# Minibinder design against Rickettsia africae uL11

The target was large ribosomal subunit protein uL11 from Rickettsia africae.

Target sequence: MSQKAIKGYINLIIPAAGATPAPPIGPALGQRKVNIAAFCKDFNDATQGMEKGIPLPTVITVYEDSSFSFKIKTPPASYFLKKYAKITKGSSATKKEAVVGKVTMDDCREIAKLKMPDLNTKNIEAATKIICGSAASMGLEVVGN

Starting binder sequence: SSEEWKELREALKRLWKRMSLKEKVRFAMRVAERLGLKADPKEVEEFLREIGGRIPLELFWMQHLGVMELLAIPEKRRKVLRVMREAIREEEQ

Here is the predicted structure of the unmutated complex.
């Protein structure tokens, strides 16, 4: 297969089996003259084997002839962290402002293993620290070791 | 077609509920081998033991073993579908 010249990349988070021409997909692809309906069908065909709605970071390569290819990455750390988190109960939702829940260090390590293909490190300890940072950013308390 | 994938998902869900951990590892390894993907059975077993109840199983073996990379290529999707359907049928025996 001959190499096609790359025009650019589009980075979007798209729900599995849920791509539609609505924003943000339609406007993003339309600006690059990519066939929106073709992409949505292709993406949905590629992700039909997964649970519908899982957020999938997707890198779309646009070629000079306006054709496309795409690569589907692992879900965001926030998706996994929400699955692992234990929500901290408060006396009132309006009074509880600082911490929304808890995850363990072991939970973060497991998530790091899941996301390893997309992380810039092969060191599990470094990957775990990345996930812990994400947890803190979401307002989750990381407990234990 | 979308109907074939829906049927596949439903068949896999039913099969997964009855399979032991060892059977799940065997299934994943069989699919990976038939698709020409590299897989370590110890790593697959460890993952399936630790993660199975919290995260959809499709995420682990499809993305970790490279199946999603094949599915992103239109020409490869039909082969993936056929390999998975065949593997399911073999496990249902």
């Amino acid at each position: 297969m001959s190499q096609k010249a790359i025009k650019g990349y589009i980075n979007l988070i798209i729900p599995a089996a849920g791509a539609t021409p609505a924003p943000p997909i339609g406007p993003a692809l339309g600006q690059r003259k990519v066939n929106i309906a073709a992409f949505c069908k292709d993406f949905n065909d590629a992700t039909q084997g997964m649970e519908k709605g899982i957020p999938l970071p997707t890198v779309i390569t646009v070629y000079e002839d306006s054709s496309f290819s795409f690569k589907i990455k692992t879900p965001p750390a926030s998706y996994f962290l929400k699955k692992y988190a234990k929500i901290t109960k408060g006396s009132s939702a309006t009074k509880k402002e600082a911490v929304v829940g808890k995850v363990t260090m072991d939970d973060c390590r497991e998530i790091a293993k899941l996301k390893m293909p997309d992380l810039n490190t092969k060191n599990i300890e470094a990957a775990t620290k990345i996930i812990c940072g994400s947890a803190a950013s979401m307002g989750l308390e990381v407990v234990g070791n | 077609s979308s109907e074939e994938w829906k049927e596949l998902r439903e068949a896999l869900k039913r099969l997964w509920k009855r399979m032991s951990l060892k059977e799940k590892v065997r299934f994943a390894m069989r699919v990976a081998e038939r698709l020409g993907l590299k897989a370590d059975p110890k790593e697959v077993e460890e993952f399936l033991r630790e993660i199975g109840g919290r995260i959809p199983l499709e995420l682990f073996w499809m993305q970790h073993l490279g199946v999603m990379e094949l599915l992103a290529i239109p020409e490869k999707r039909r082969k993936v579908l056929r390999v998975m359907r065949e593997a399911i049928r073999e496990e249902e025996q």

All structures and effects on binding described here were computed predictions, not measurements.

## Binder helix 3 and the following loop

The first candidate, I51H, was predicted to diminish binding slightly relative to the template (the best design so far, here the starting binder). In helix 3, I51 had rested against target L114. The histidine kept that contact, touched target E110 and hydrogen-bonded to target Y84. Elsewhere, binder Q63 lost its hydrogen bond to the backbone of target K73, and binder L59 and A72 lost hydrophobic contacts. These losses may have outweighed the new polar bond.

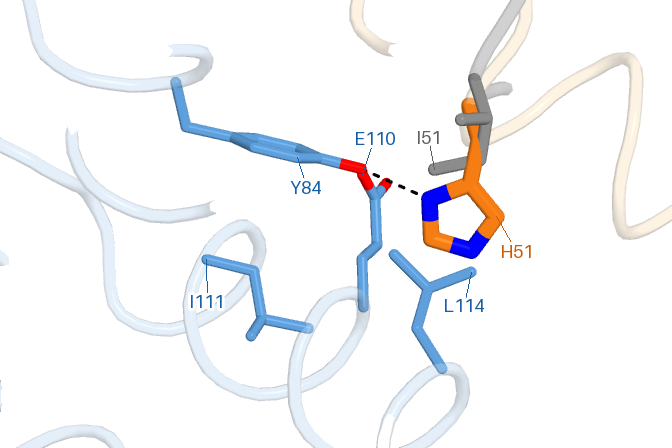
I51H beside target Y84, E110, I111 and L114, with the old side chain in gray, the new one in orange and target residues in blue. These views use one predicted model apiece and draw its polar contacts as dashes; some don't hold up in repeat predictions, and the text doesn't count them.

E46Y, also in helix 3, diminished predicted binding. The glutamate had formed a salt bridge with target K113, whereas the tyrosine hydrogen-bonded to target E110 and K113. Binder E50 lost its own salt bridge to that lysine too. Neutral hydrogen bonds were probably a poor exchange for the charge pairing.

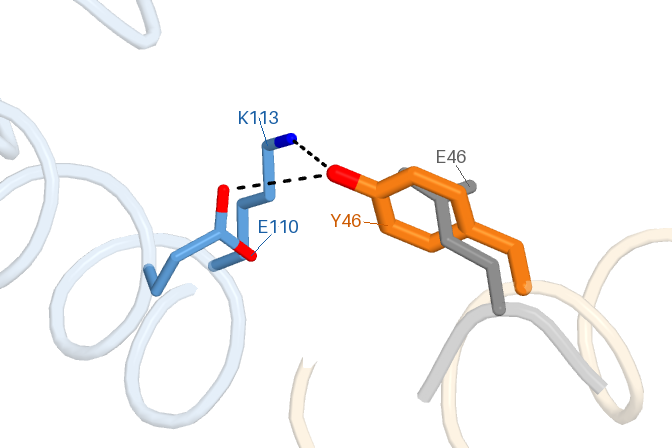
E46Y with target E110 and K113.

With I55Y, in the loop after helix 3, predicted binding stayed about the same. The isoleucine had lain against target F80 and K83. The tyrosine met target L114 instead, while binder F47 shifted from that leucine to target K113. The larger ring seemed to redistribute the packing without improving it, and the template kept I55.

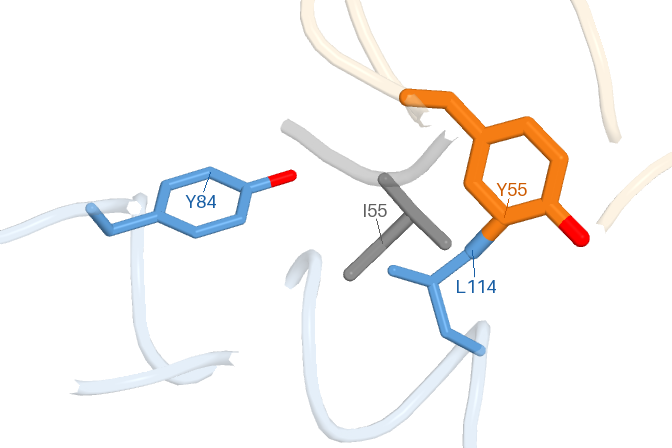
I55Y with target Y84 and L114, the old binder overlaid on the new pose.

## Binder helices 1 and 4 around target G49

The helix 1 change R9I made little difference to predicted binding and was not kept. Arginine and isoleucine both touched target G49. Glycine has no side chain and leaves its backbone open to many kinds of neighbor, which may be why this contact did not need the positive charge.

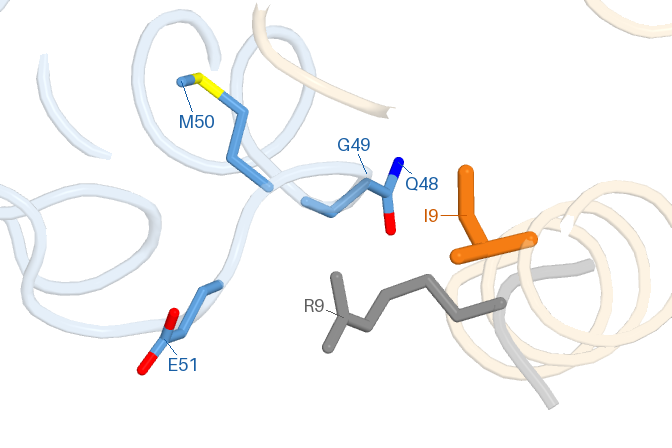
R9I near target Q48, G49, M50 and E51.

M62Q, in helix 4, was predicted to leave binding roughly unchanged. The methionine's contact with target G49 gave way to a hydrogen bond from the glutamine to the backbone of target K73. Binder Q63 lost its bond to the same backbone, so one glutamine appeared simply to take over from the other. The starting binder remained the template.

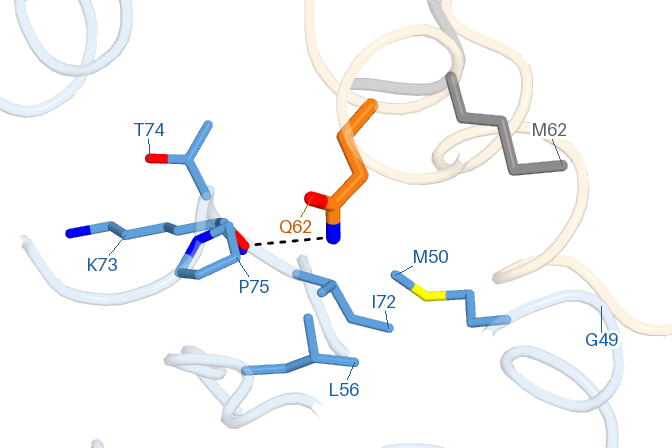
M62Q with target G49, M50, L56 and I72 through P75.

## Binder helices 5 and 6 around target A46

L71M was predicted to boost binding slightly, and this candidate became the template. From helix 5, both leucine and methionine leaned on target A46. A flexible, unbranched chain may have fitted more easily against the small alanine. The contacts did not clearly explain the gain, however: binder A72 lost its contact with target F70, and binder E58 moved close to the similarly charged target E51.

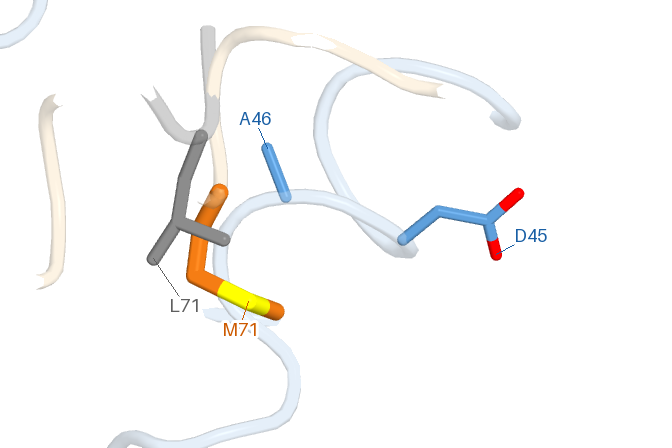
L71M beside target D45 and A46.

At the same position, M71F greatly diminished predicted binding. The phenylalanine left target A46 for target Q48 and G49. Binder W5 and R9 lost contacts with that glutamine, and the salt bridge between binder E50 and target K113 disappeared. The rigid ring probably could not fit where leucine and methionine had, and intruded on the surface used by helix 1. M71 was retained.

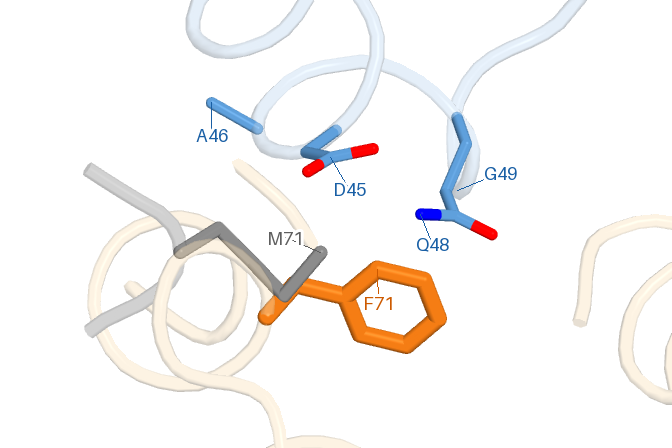
M71F with target D45, A46, Q48 and G49.

The helix 6 change R77F was predicted to diminish binding sharply. The arginine had formed a salt bridge with target D42 and lain along target D45 and A46. The candidate could not be placed reliably on the target, so there were no new contacts to interpret. A likely cause was the replacement of a positive group with a nonpolar ring beside two aspartates.

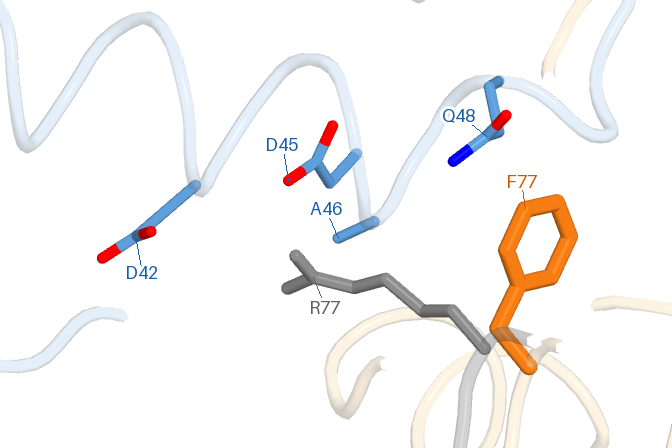
R77F with target D42, D45, A46 and Q48.

## The binder's central loop and helices 4 and 6

Predicted binding was diminished by P56M, in the loop leading into helix 4. The proline had touched target I54, Y79 and K83, of which the methionine kept only Y79. Neighboring binder I55 also came away from target F80 and Y84. Because proline restricts the backbone, it may have held the loop in a shape that let both residues reach the target.

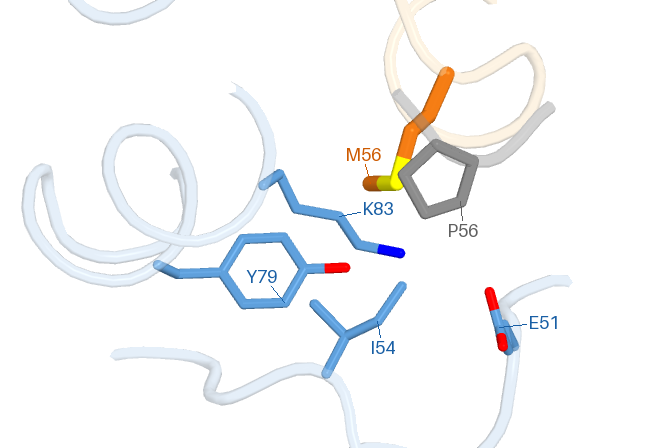
P56M among target E51, I54, Y79 and K83.

R78K had no appreciable effect on predicted binding and was not carried forward. Neither arginine nor lysine made a lasting contact with the target from this helix 6 position. The result was consistent with a change that preserved the charge and lay outside the contact surface.

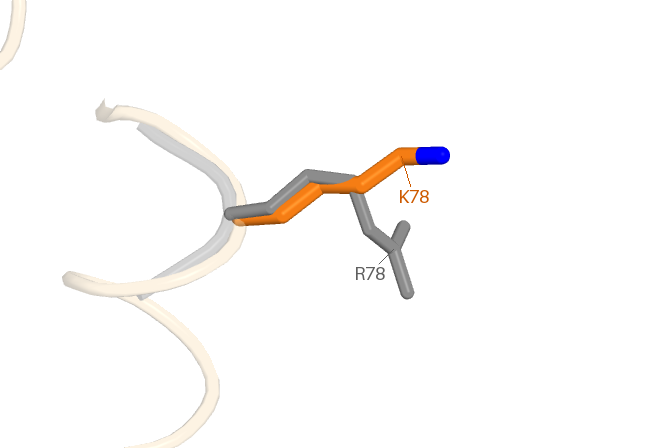
R78K, with no target residue near enough to be drawn.

The candidate carrying E58A, in helix 4, came out about level with the template in predicted binding. The glutamate had touched target M50 and E51 and hydrogen-bonded to the latter's backbone, at the price of bringing two negative charges together. Alanine kept only the contact with target M50. Relief from repulsion may have offset the lost bond, and the template kept E58.

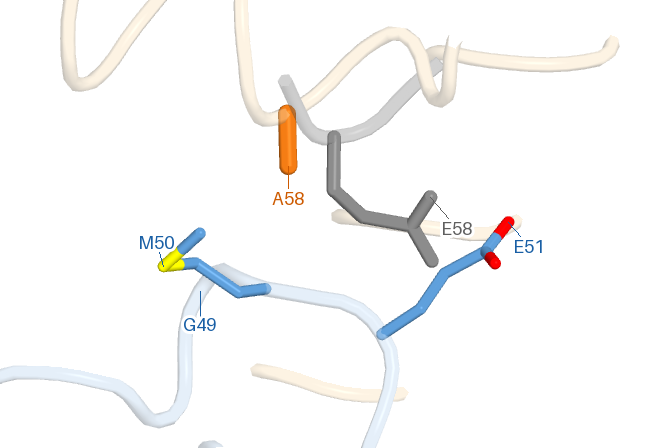
E58A beside target G49, M50 and E51.

## The target's F70–T74 stretch and D42–A46 patch

A72L, in helix 5, was predicted to boost binding. The alanine had only grazed target A46, while the leucine reached target F70 and I72 on a strand. The longer side chain probably covered hydrophobic surface that a methyl group had left exposed. The template now carried L71M+A72L.

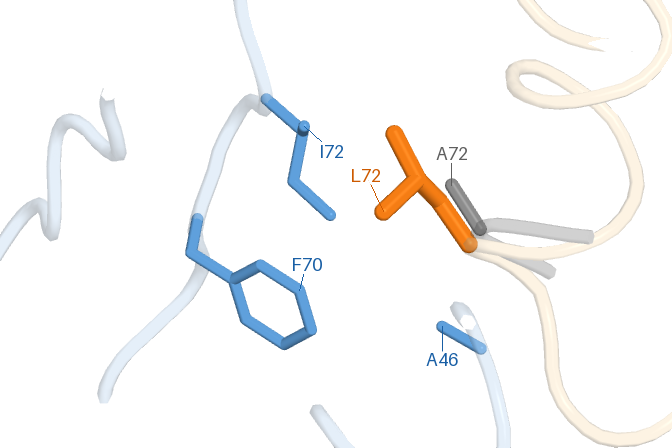
A72L with target A46, F70 and I72.

With R77K, predicted binding was greatly diminished. In the template, the arginine had formed salt bridges with both target D42 and D45. The lysine kept the bridge to D45 and hydrogen-bonded to that residue's backbone and to target Q48, but no longer engaged target D42. Binder R9 also lost contact with target G49 and M50. Together with R77F, this suggested that the site needed arginine's reach and broad guanidinium group as well as its charge. R77 stayed.

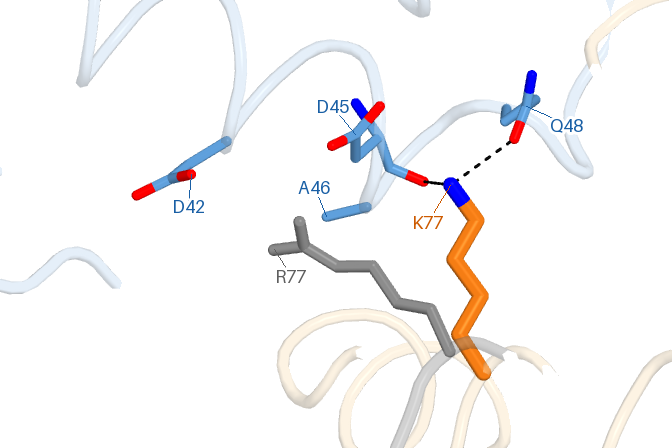
R77K with target D42, D45, A46 and Q48.

Q63Y, in helix 4, gave a slight boost to predicted binding and joined the template. Like the glutamine, the tyrosine hydrogen-bonded to the backbone of target K73 and touched target T74, but it also lay against K73. Elsewhere, binder I55 regained contact with target Y84, and binder E58 reached target I54. The gain plausibly came from adding packing while preserving the polar bond.

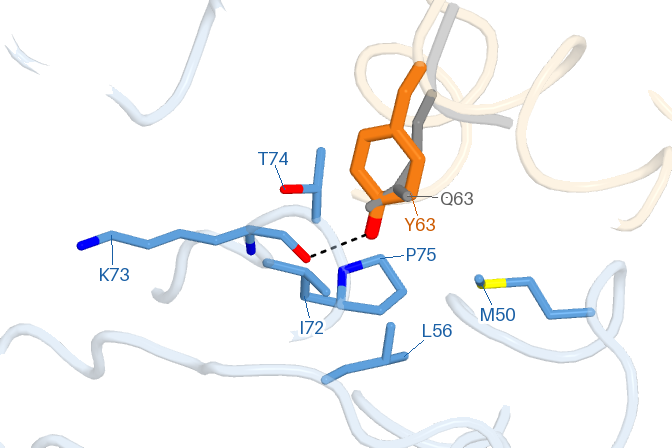
Q63Y with target M50, L56 and I72 through P75.

## The whole interface

The best design was Q63Y+L71M+A72L. Together, these changes were predicted to boost binding greatly over the starting binder, and the interface was modelled with confidence.

Final binder sequence: SSEEWKELREALKRLWKRMSLKEKVRFAMRVAERLGLKADPKEVEEFLREIGGRIPLELFWMYHLGVMELMLIPEKRRKVLRVMREAIREEEQ

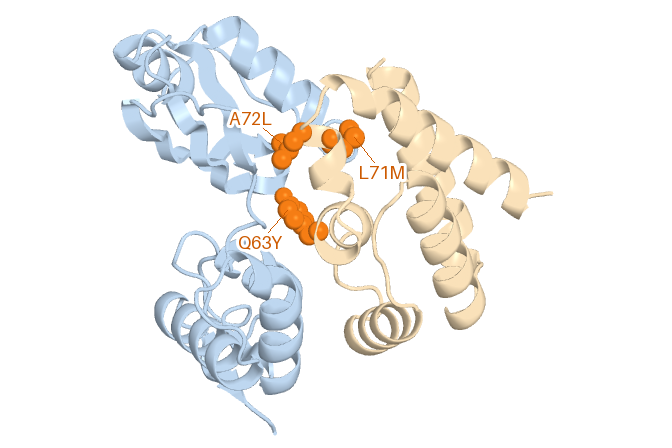
The final complex, with the target in pale blue, the binder in pale orange and the side chains changed by Q63Y+L71M+A72L as orange spheres.

The predictions favored arginine at binder position 77, facing target D42 and D45. Nearby, they favored a flexible, nonaromatic hydrophobic residue at 71 against target A46, with methionine slightly ahead of leucine, and a leucine at 72 to reach target F70 and I72. At 63, they slightly preferred tyrosine, which combined packing with a hydrogen bond to the backbone of target K73.

Across the rest of the interface, they favored keeping proline at binder position 56 against target Y79 and K83, isoleucine over histidine at 51, and acidic residues on helix 3 near target K113. Binder positions 9, 55, 58, 62 and 78 each tolerated the one alternative tried, without benefit.

The changes to avoid, by these predictions, were above all lysine or phenylalanine at 77 and phenylalanine at 71, followed by methionine at 56 and tyrosine at 46. New hydrogen bonds did not boost predicted binding when existing salt bridges or packing were lost alongside them.